# Shaping a minibinder for an HxlR-type helix-turn-helix protein

A glutamate sits where a short loop turns into a helix, placing a negative charge beside a run of mostly nonpolar side chains. It belongs to the target, an HTH hxlR-type domain-containing protein from Bacteroidota.

Target sequence: MSVYERKIPVDLTCGINIAMEVIGSKWKLCIIDLINRKVTRPKDMNETIAGINKRVLQQQLKELEISGMISKTVYAEVPLRVEYFLTEIGLSILPLLRSIEDWGNLYASLSNKDD

The starting design is a helical minibinder of 76 residues: SEMRELIARAFRLSRRLRQRIEERGKEGAGARRDFEAAKEAFVADMAKGDLPAALRRRIRDLEEIARKHGMEDLIQ

Predicted structure:
Amino acid sequence: MSVYERKIPVDLTCGINIAMEVIGSKWKLCIIDLINRKVTRPKDMNETIAGINKRVLQQQLKELEISGMISKTVYAEVPLRVEYFLTEIGLSILPLLRSIEDWGNLYASLSNKDD
Amino acid sequence: SEMRELIARAFRLSRRLRQRIEERGKEGAGARRDFEAAKEAFVADMAKGDLPAALRRRIRDLEEIARKHGMEDLIQ
């Protein structure tokens, strides 16, 4: 056994770990992107995101709200209408989200074969 | 911290403006256009990577919208 193990410096991994705590799920960046594109009602998000069920979507929205990335307006209607918007911190991630999207599209094109 | 206070101040003002503009309906169309333009400017500033400077400008832009459209009561 070594005399000691060198701990990973907090500064080297802390920011990435924090980011993953905030946006590191399958759906969260997609939800942020949809809200930026004016898809702001949970019903419309659910119809737009393939494979997400209503319960999972609601949990993702709650986590994003708790982390301060999004907020909501509740309109007293029947049925109740809820619309989400990005906070300033949510807005601040949009350049990164664009870069991630660009990289994802590039990666997909590299592995894509002609239909 | 000072960063957290800037974030909170910017969010509080932007949320209040958004709500007031919504309440005005069609009468708020000019304020809505200015509000959306300020949002785009903030996102563009964030691409430069200086969050404190972007937040200070965000607050100034939102305050200017409030003054321009008779919503000064929202500043504070």

That glutamate is the target's Glu88. Every structure and outcome here comes from a computer prediction, with nothing measured at the bench. Each variant is built on the current lead, initially the starting design, and compared with it.

## The binder's first and second helices

What does Phe11→Thr/Arg18→Met do in the binder's first helix? The starting design has no reliable placement on the target, so neither old residue has known partners. The pair underperforms in silico. The variant is no more clearly placed, and neither change can be blamed alone.

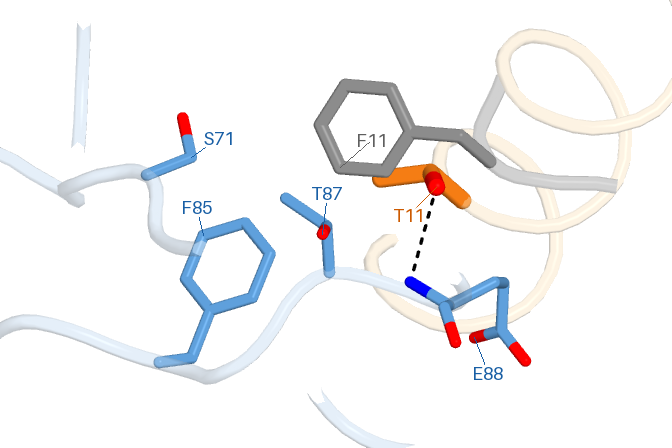
Phe11→Thr, with the old side chain in gray, the new one in orange, and target residues Ser71, Phe85, Thr87 and Glu88 in blue. These views use one predicted model apiece and draw its polar contacts as dashes; the text follows the consensus of the predictions, so the two can differ.

How does Lys39→Gln fare in the second helix, where the lysine's partners are equally uncertain? It ranks worse. A positive charge is gone, but without a settled complex there are no contacts to explain the result.

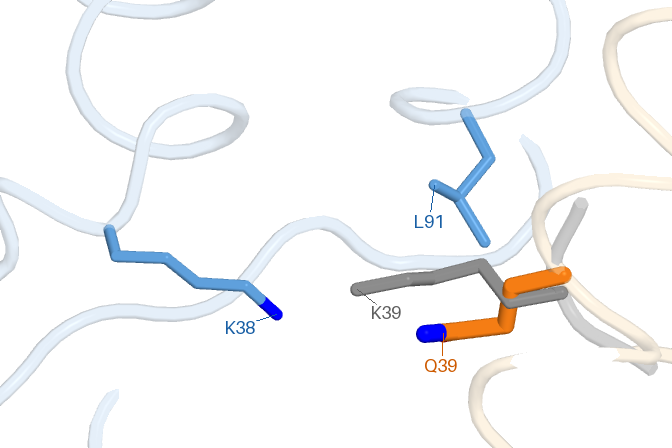
Lys39→Gln, shown with the target's Lys38 and Leu91.

What follows from Met46→Val, which shortens another second-helix side chain with no assignable contacts? The result is a predicted loss. The binder's position remains unresolved, and so does the cause.

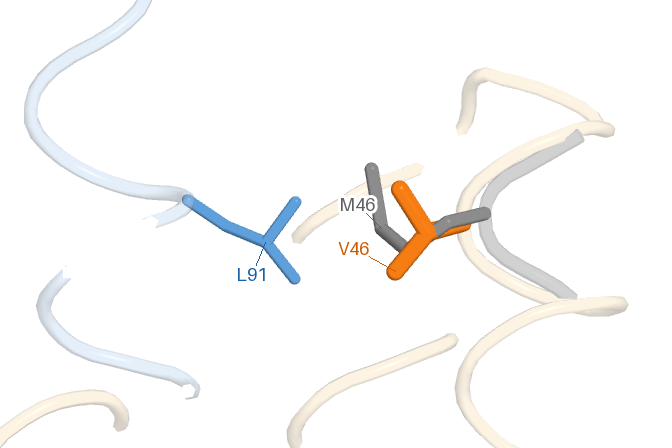
Met46→Val with target Leu91, the old binder superimposed on the new pose.

Does Ile7→Trp, a much bulkier side chain in the still unplaced first helix, make a difference? The ranking hardly moves, and the change is not kept. The large ring does not give the binder a definite orientation.

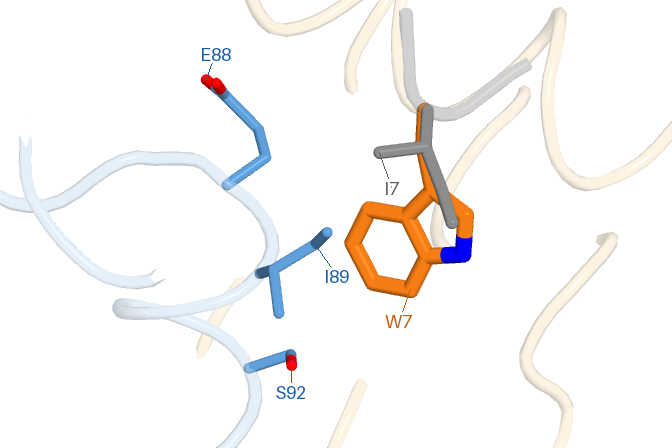
Ile7→Trp, shown with the target's Glu88, Ile89 and Ser92.

What about Ser14→Asn, two turns along the same helix and again without known partners? It is predicted to be harmful. The modelled complex is too uncertain to say why, and the starting design remains the current lead.

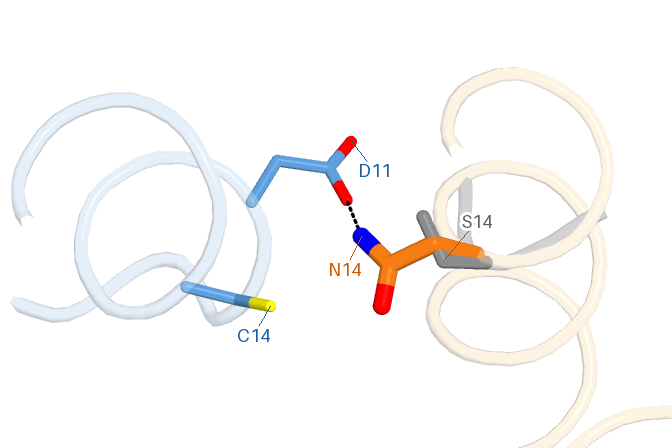
Ser14→Asn with the target's own Asp11 and Cys14, the old binder overlaid on the new pose.

What happens with Phe11→Asp, which trades the unplaced aromatic ring for a short acid? This variant outperforms the start in silico and becomes the current lead. The binder now adopts a credible position, with Asp11 resting against target Glu88 and hydrogen bonding to its backbone.

Two nearby acids would ordinarily repel. However, the beginning of a helix exposes backbone NH groups and carries a partial positive charge, so a carboxylate there may gain more than it pays. The threonine tried earlier lacks that charge, although its companion change clouds the comparison.

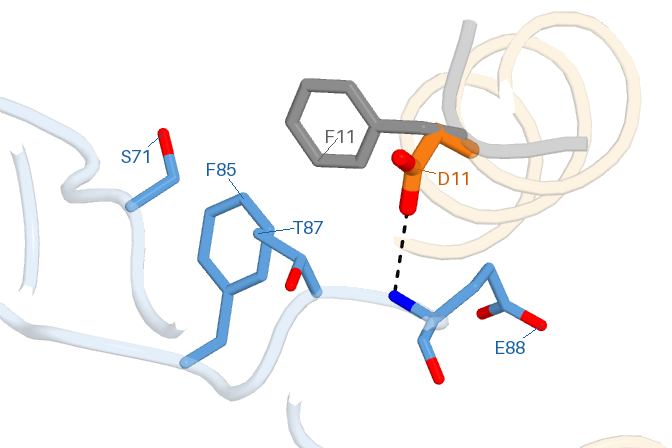
Phe11→Asp, shown with target residues Ser71, Phe85, Thr87 and Glu88.

## Around the target's Pro95 and Phe85

How does Met46→Val fare now that the binder's methionine lies against target Ser92 and Pro95? This time it brings a predicted gain and is carried forward. Valine keeps both partners, and may fill the space with less flexibility to give up. The same change ranks worse on the starting design, which suggests that its value depends on the binder already being seated.

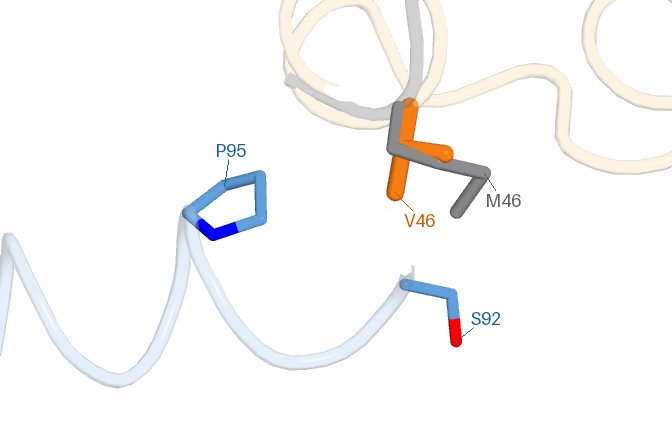
Met46→Val beside the target's Ser92 and Pro95.

Next door, the binder's Ala47 touches target Pro95, so what does Ala47→Leu do? It ranks worse. Leucine meets the same proline and finds no other partner, so its extra bulk may simply be awkward to accommodate.

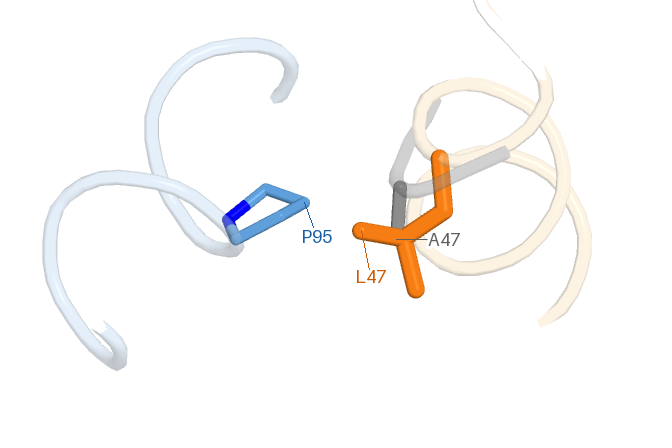
Ala47→Leu beside target Pro95.

In the first helix, Arg18 leans on Phe85 in a target strand; how does Arg18→Leu compare? The variant underperforms in silico. Leucine makes no lasting contact with the target. Although a nonpolar residue might seem a natural partner for phenylalanine, it probably lacks the reach of arginine, whose long chain and flat charged tip can both lie against an aromatic ring.

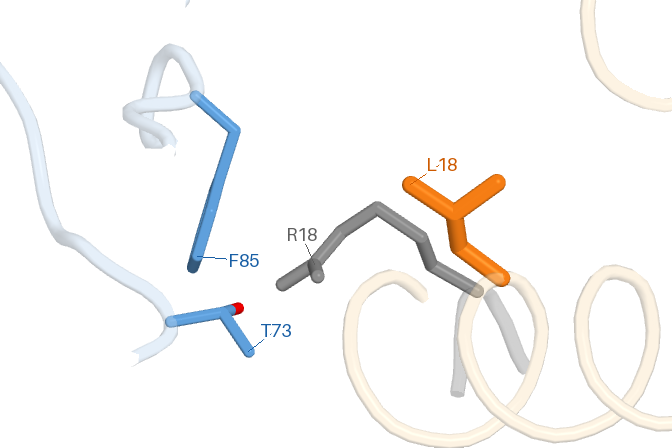
Arg18→Leu, shown with the target's Thr73 and Phe85.

## Around the target's Glu88 and Ser92

What comes of Asp11→Glu/Leu51→Met? The binder's Asp11 bonds to the backbone of target Glu88, while Leu51, in its third helix, only grazes target Ser92. Together the changes are predicted to be helpful, and both enter the current lead.

Glu11 keeps the backbone hydrogen bond, still near the like charge of Glu88, and also reaches target Thr87. Met51 settles against Ser92. Both longer side chains plausibly improve the fit, but their contributions cannot be separated.

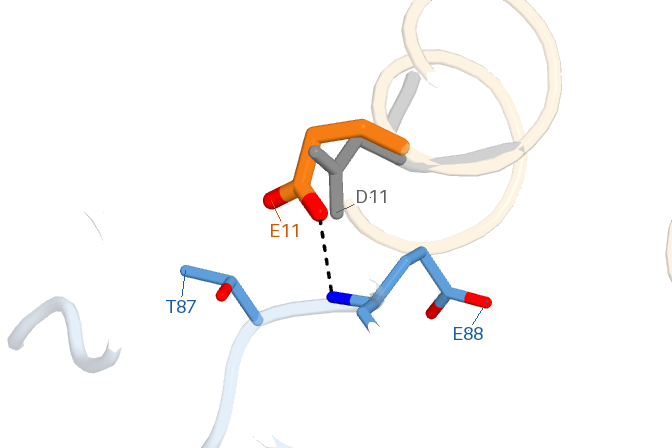
Asp11→Glu beside the target's Thr87 and Glu88.

The binder's Ile7 now contacts target Ile89; what is the effect of Ile7→Phe? It ranks better and is retained. The ring spreads across target Glu88, Ile89 and Ser92, probably covering the helix surface more fully. Tryptophan's neutral result here comes from an unplaced binder, so it cannot tell us whether ring size or context makes the difference.

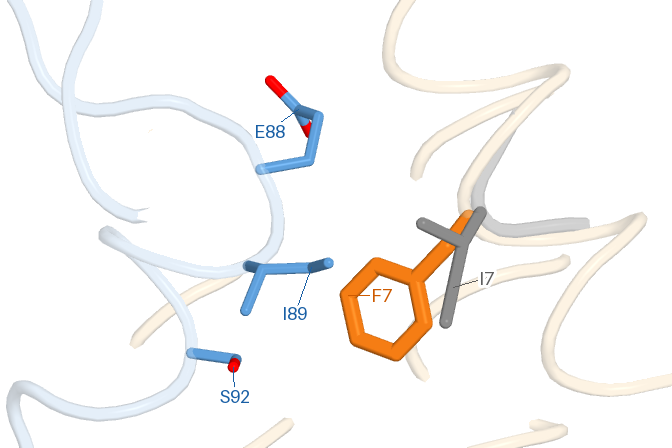
Ile7→Phe with target residues Glu88, Ile89 and Ser92.

From the third helix, Arg58 forms a salt bridge with target Glu88, so where does Arg58→His leave the design? It gives a predicted loss. Histidine touches Glu88 and hydrogen bonds to it, but is shorter and usually neutral, and the salt bridge disappears. Elsewhere, the binder's Ala10 and Glu11 stop packing against Glu88, and its Arg15 loses a hydrogen bond to target Ser71. The charge pair may therefore help hold the first helix in position too.

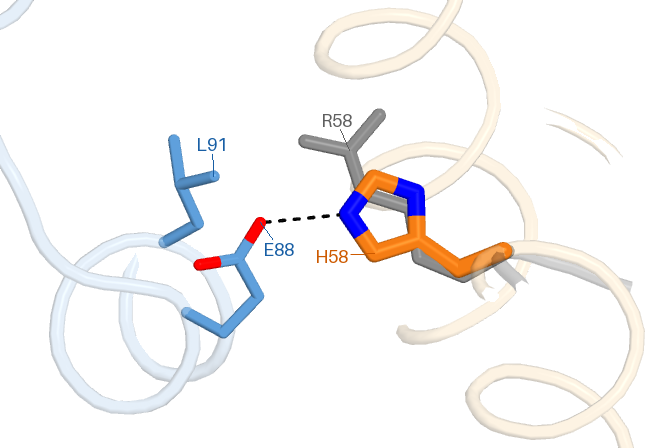
Arg58→His, shown with the target's Glu88 and Leu91.

What does Glu11→Gln do, given that this binder acid touches target Thr87 and bonds to the backbone of the similarly charged Glu88? The change is predicted to be harmful. Glutamine preserves the packing and the hydrogen bond while removing the like-charge pairing, so the contacts alone do not explain the loss. A preference for negative charge at the start of the target helix would fit this result and the earlier ones with aspartate and threonine.

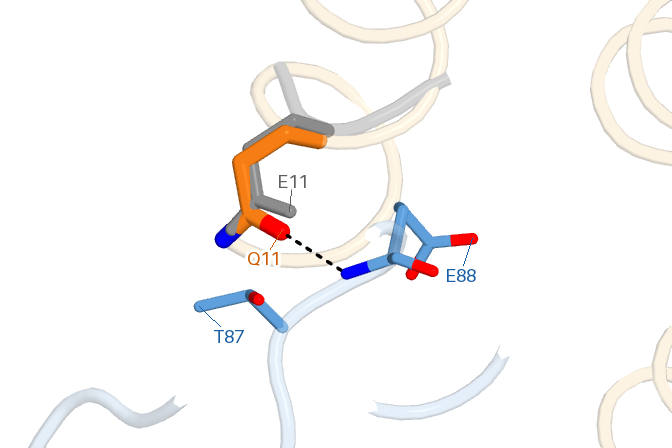
Glu11→Gln beside target Thr87 and Glu88.

## The second helix against the target's Leu91 and Pro95

The binder's Phe42 rests on target Leu91; does the added hydroxyl of Phe42→Tyr matter? It is predicted to be harmless but brings no clear gain, so phenylalanine stays. Tyrosine keeps the Leu91 contact and adds a hydrogen bond to the backbone of target Glu88. That bond may only repay the cost of taking the hydroxyl out of water.

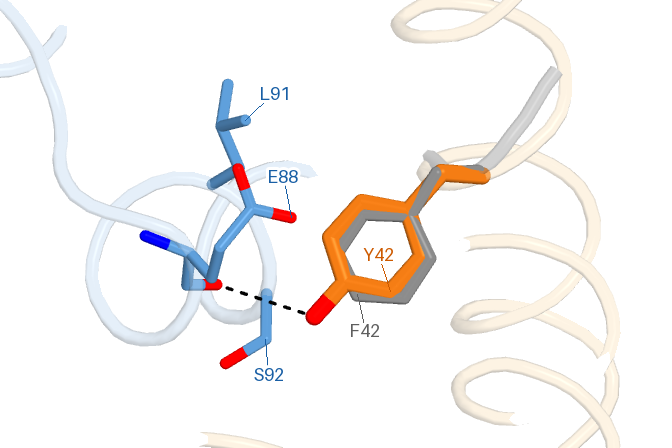
Phe42→Tyr with the target's Glu88, Leu91 and Ser92.

How does Lys39→Arg perform, where the binder's lysine lies on target Leu91 and near the positive charge of target Lys38? The two designs rank about level, and the current lead is unchanged. Arginine adds a hydrogen bond to target Asn36 while retaining both the packing and the like-charge neighbor. The new bond may be worth little in competition with water.

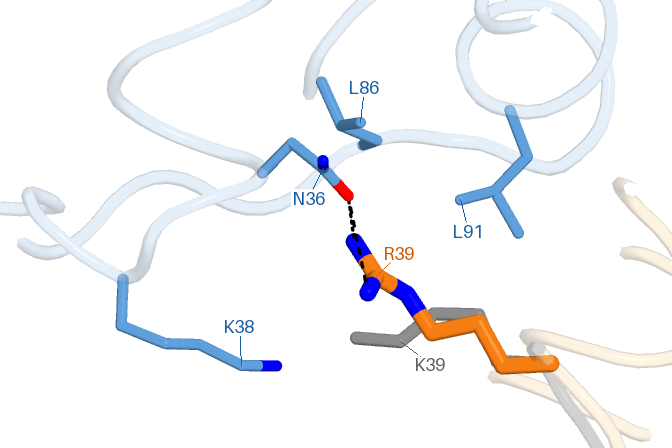
Lys39→Arg with target residues Asn36, Lys38, Leu86 and Leu91.

What of Ala47→Val, a smaller step than leucine from the alanine that touches target Pro95? It underperforms in silico. Valine still meets only the proline, and a new, distant hydrogen bond from binder Arg18 to target Thr73 does not rescue the variant. Since both larger residues rank worse, the helices probably approach too closely here to welcome more bulk.

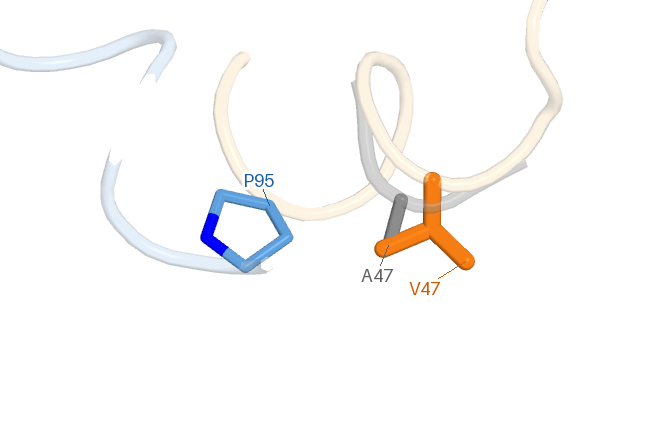
Ala47→Val beside the target's Pro95.

## The whole interface

The best design overall carries Ile7→Phe/Phe11→Glu/Met46→Val/Leu51→Met. It ranks far better than the start, and its interface is predicted with confidence.

Its sequence is: SEMRELFARAERLSRRLRQRIEERGKEGAGARRDFEAAKEAFVADVAKGDMPAALRRRIRDLEEIARKHGMEDLIQ

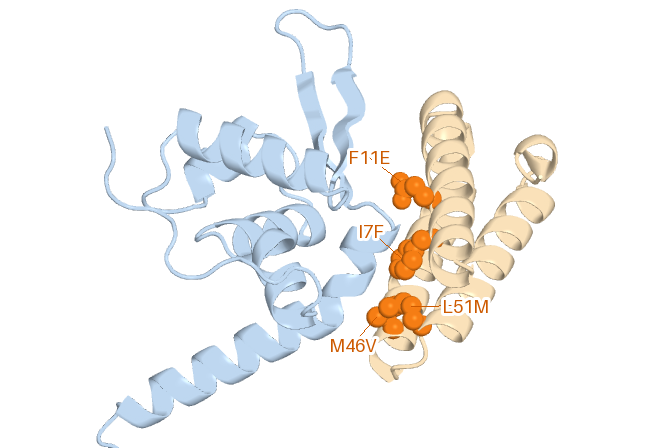
The final complex, with the target in pale blue, the binder in pale orange, and side chains that differ from the start as orange spheres.

The predictions favor a binder that surrounds target Glu88. An acid at binder position 11 engages its backbone, Arg58 pairs with its charge, Ser14 adds a hydrogen bond, and Ala10 sits against it. Phenylalanine at position 7 extends this patch over target Ile89 and Ser92.

Along the rest of that target helix, the models favor nonpolar side chains of fitting size. The binder's Phe42 and Val43 cover Leu91, with Val43 also reaching Leu94 and Pro95. A compact valine suits position 46 once the binder is seated, and alanine suits position 47.

At the edges, the binder's long Arg18 reaches target Phe85. Its Arg15, Glu22 and Glu36 make modelled polar contacts with target Ser71, Tyr75 and Lys38, respectively, though no variant changes them.

The predictions argue against neutralizing position 11, shortening the arginines at 18 and 58, or enlarging position 47. They also give little reason to pursue an extra hydrogen bond for its own sake, as positions 39 and 42 show.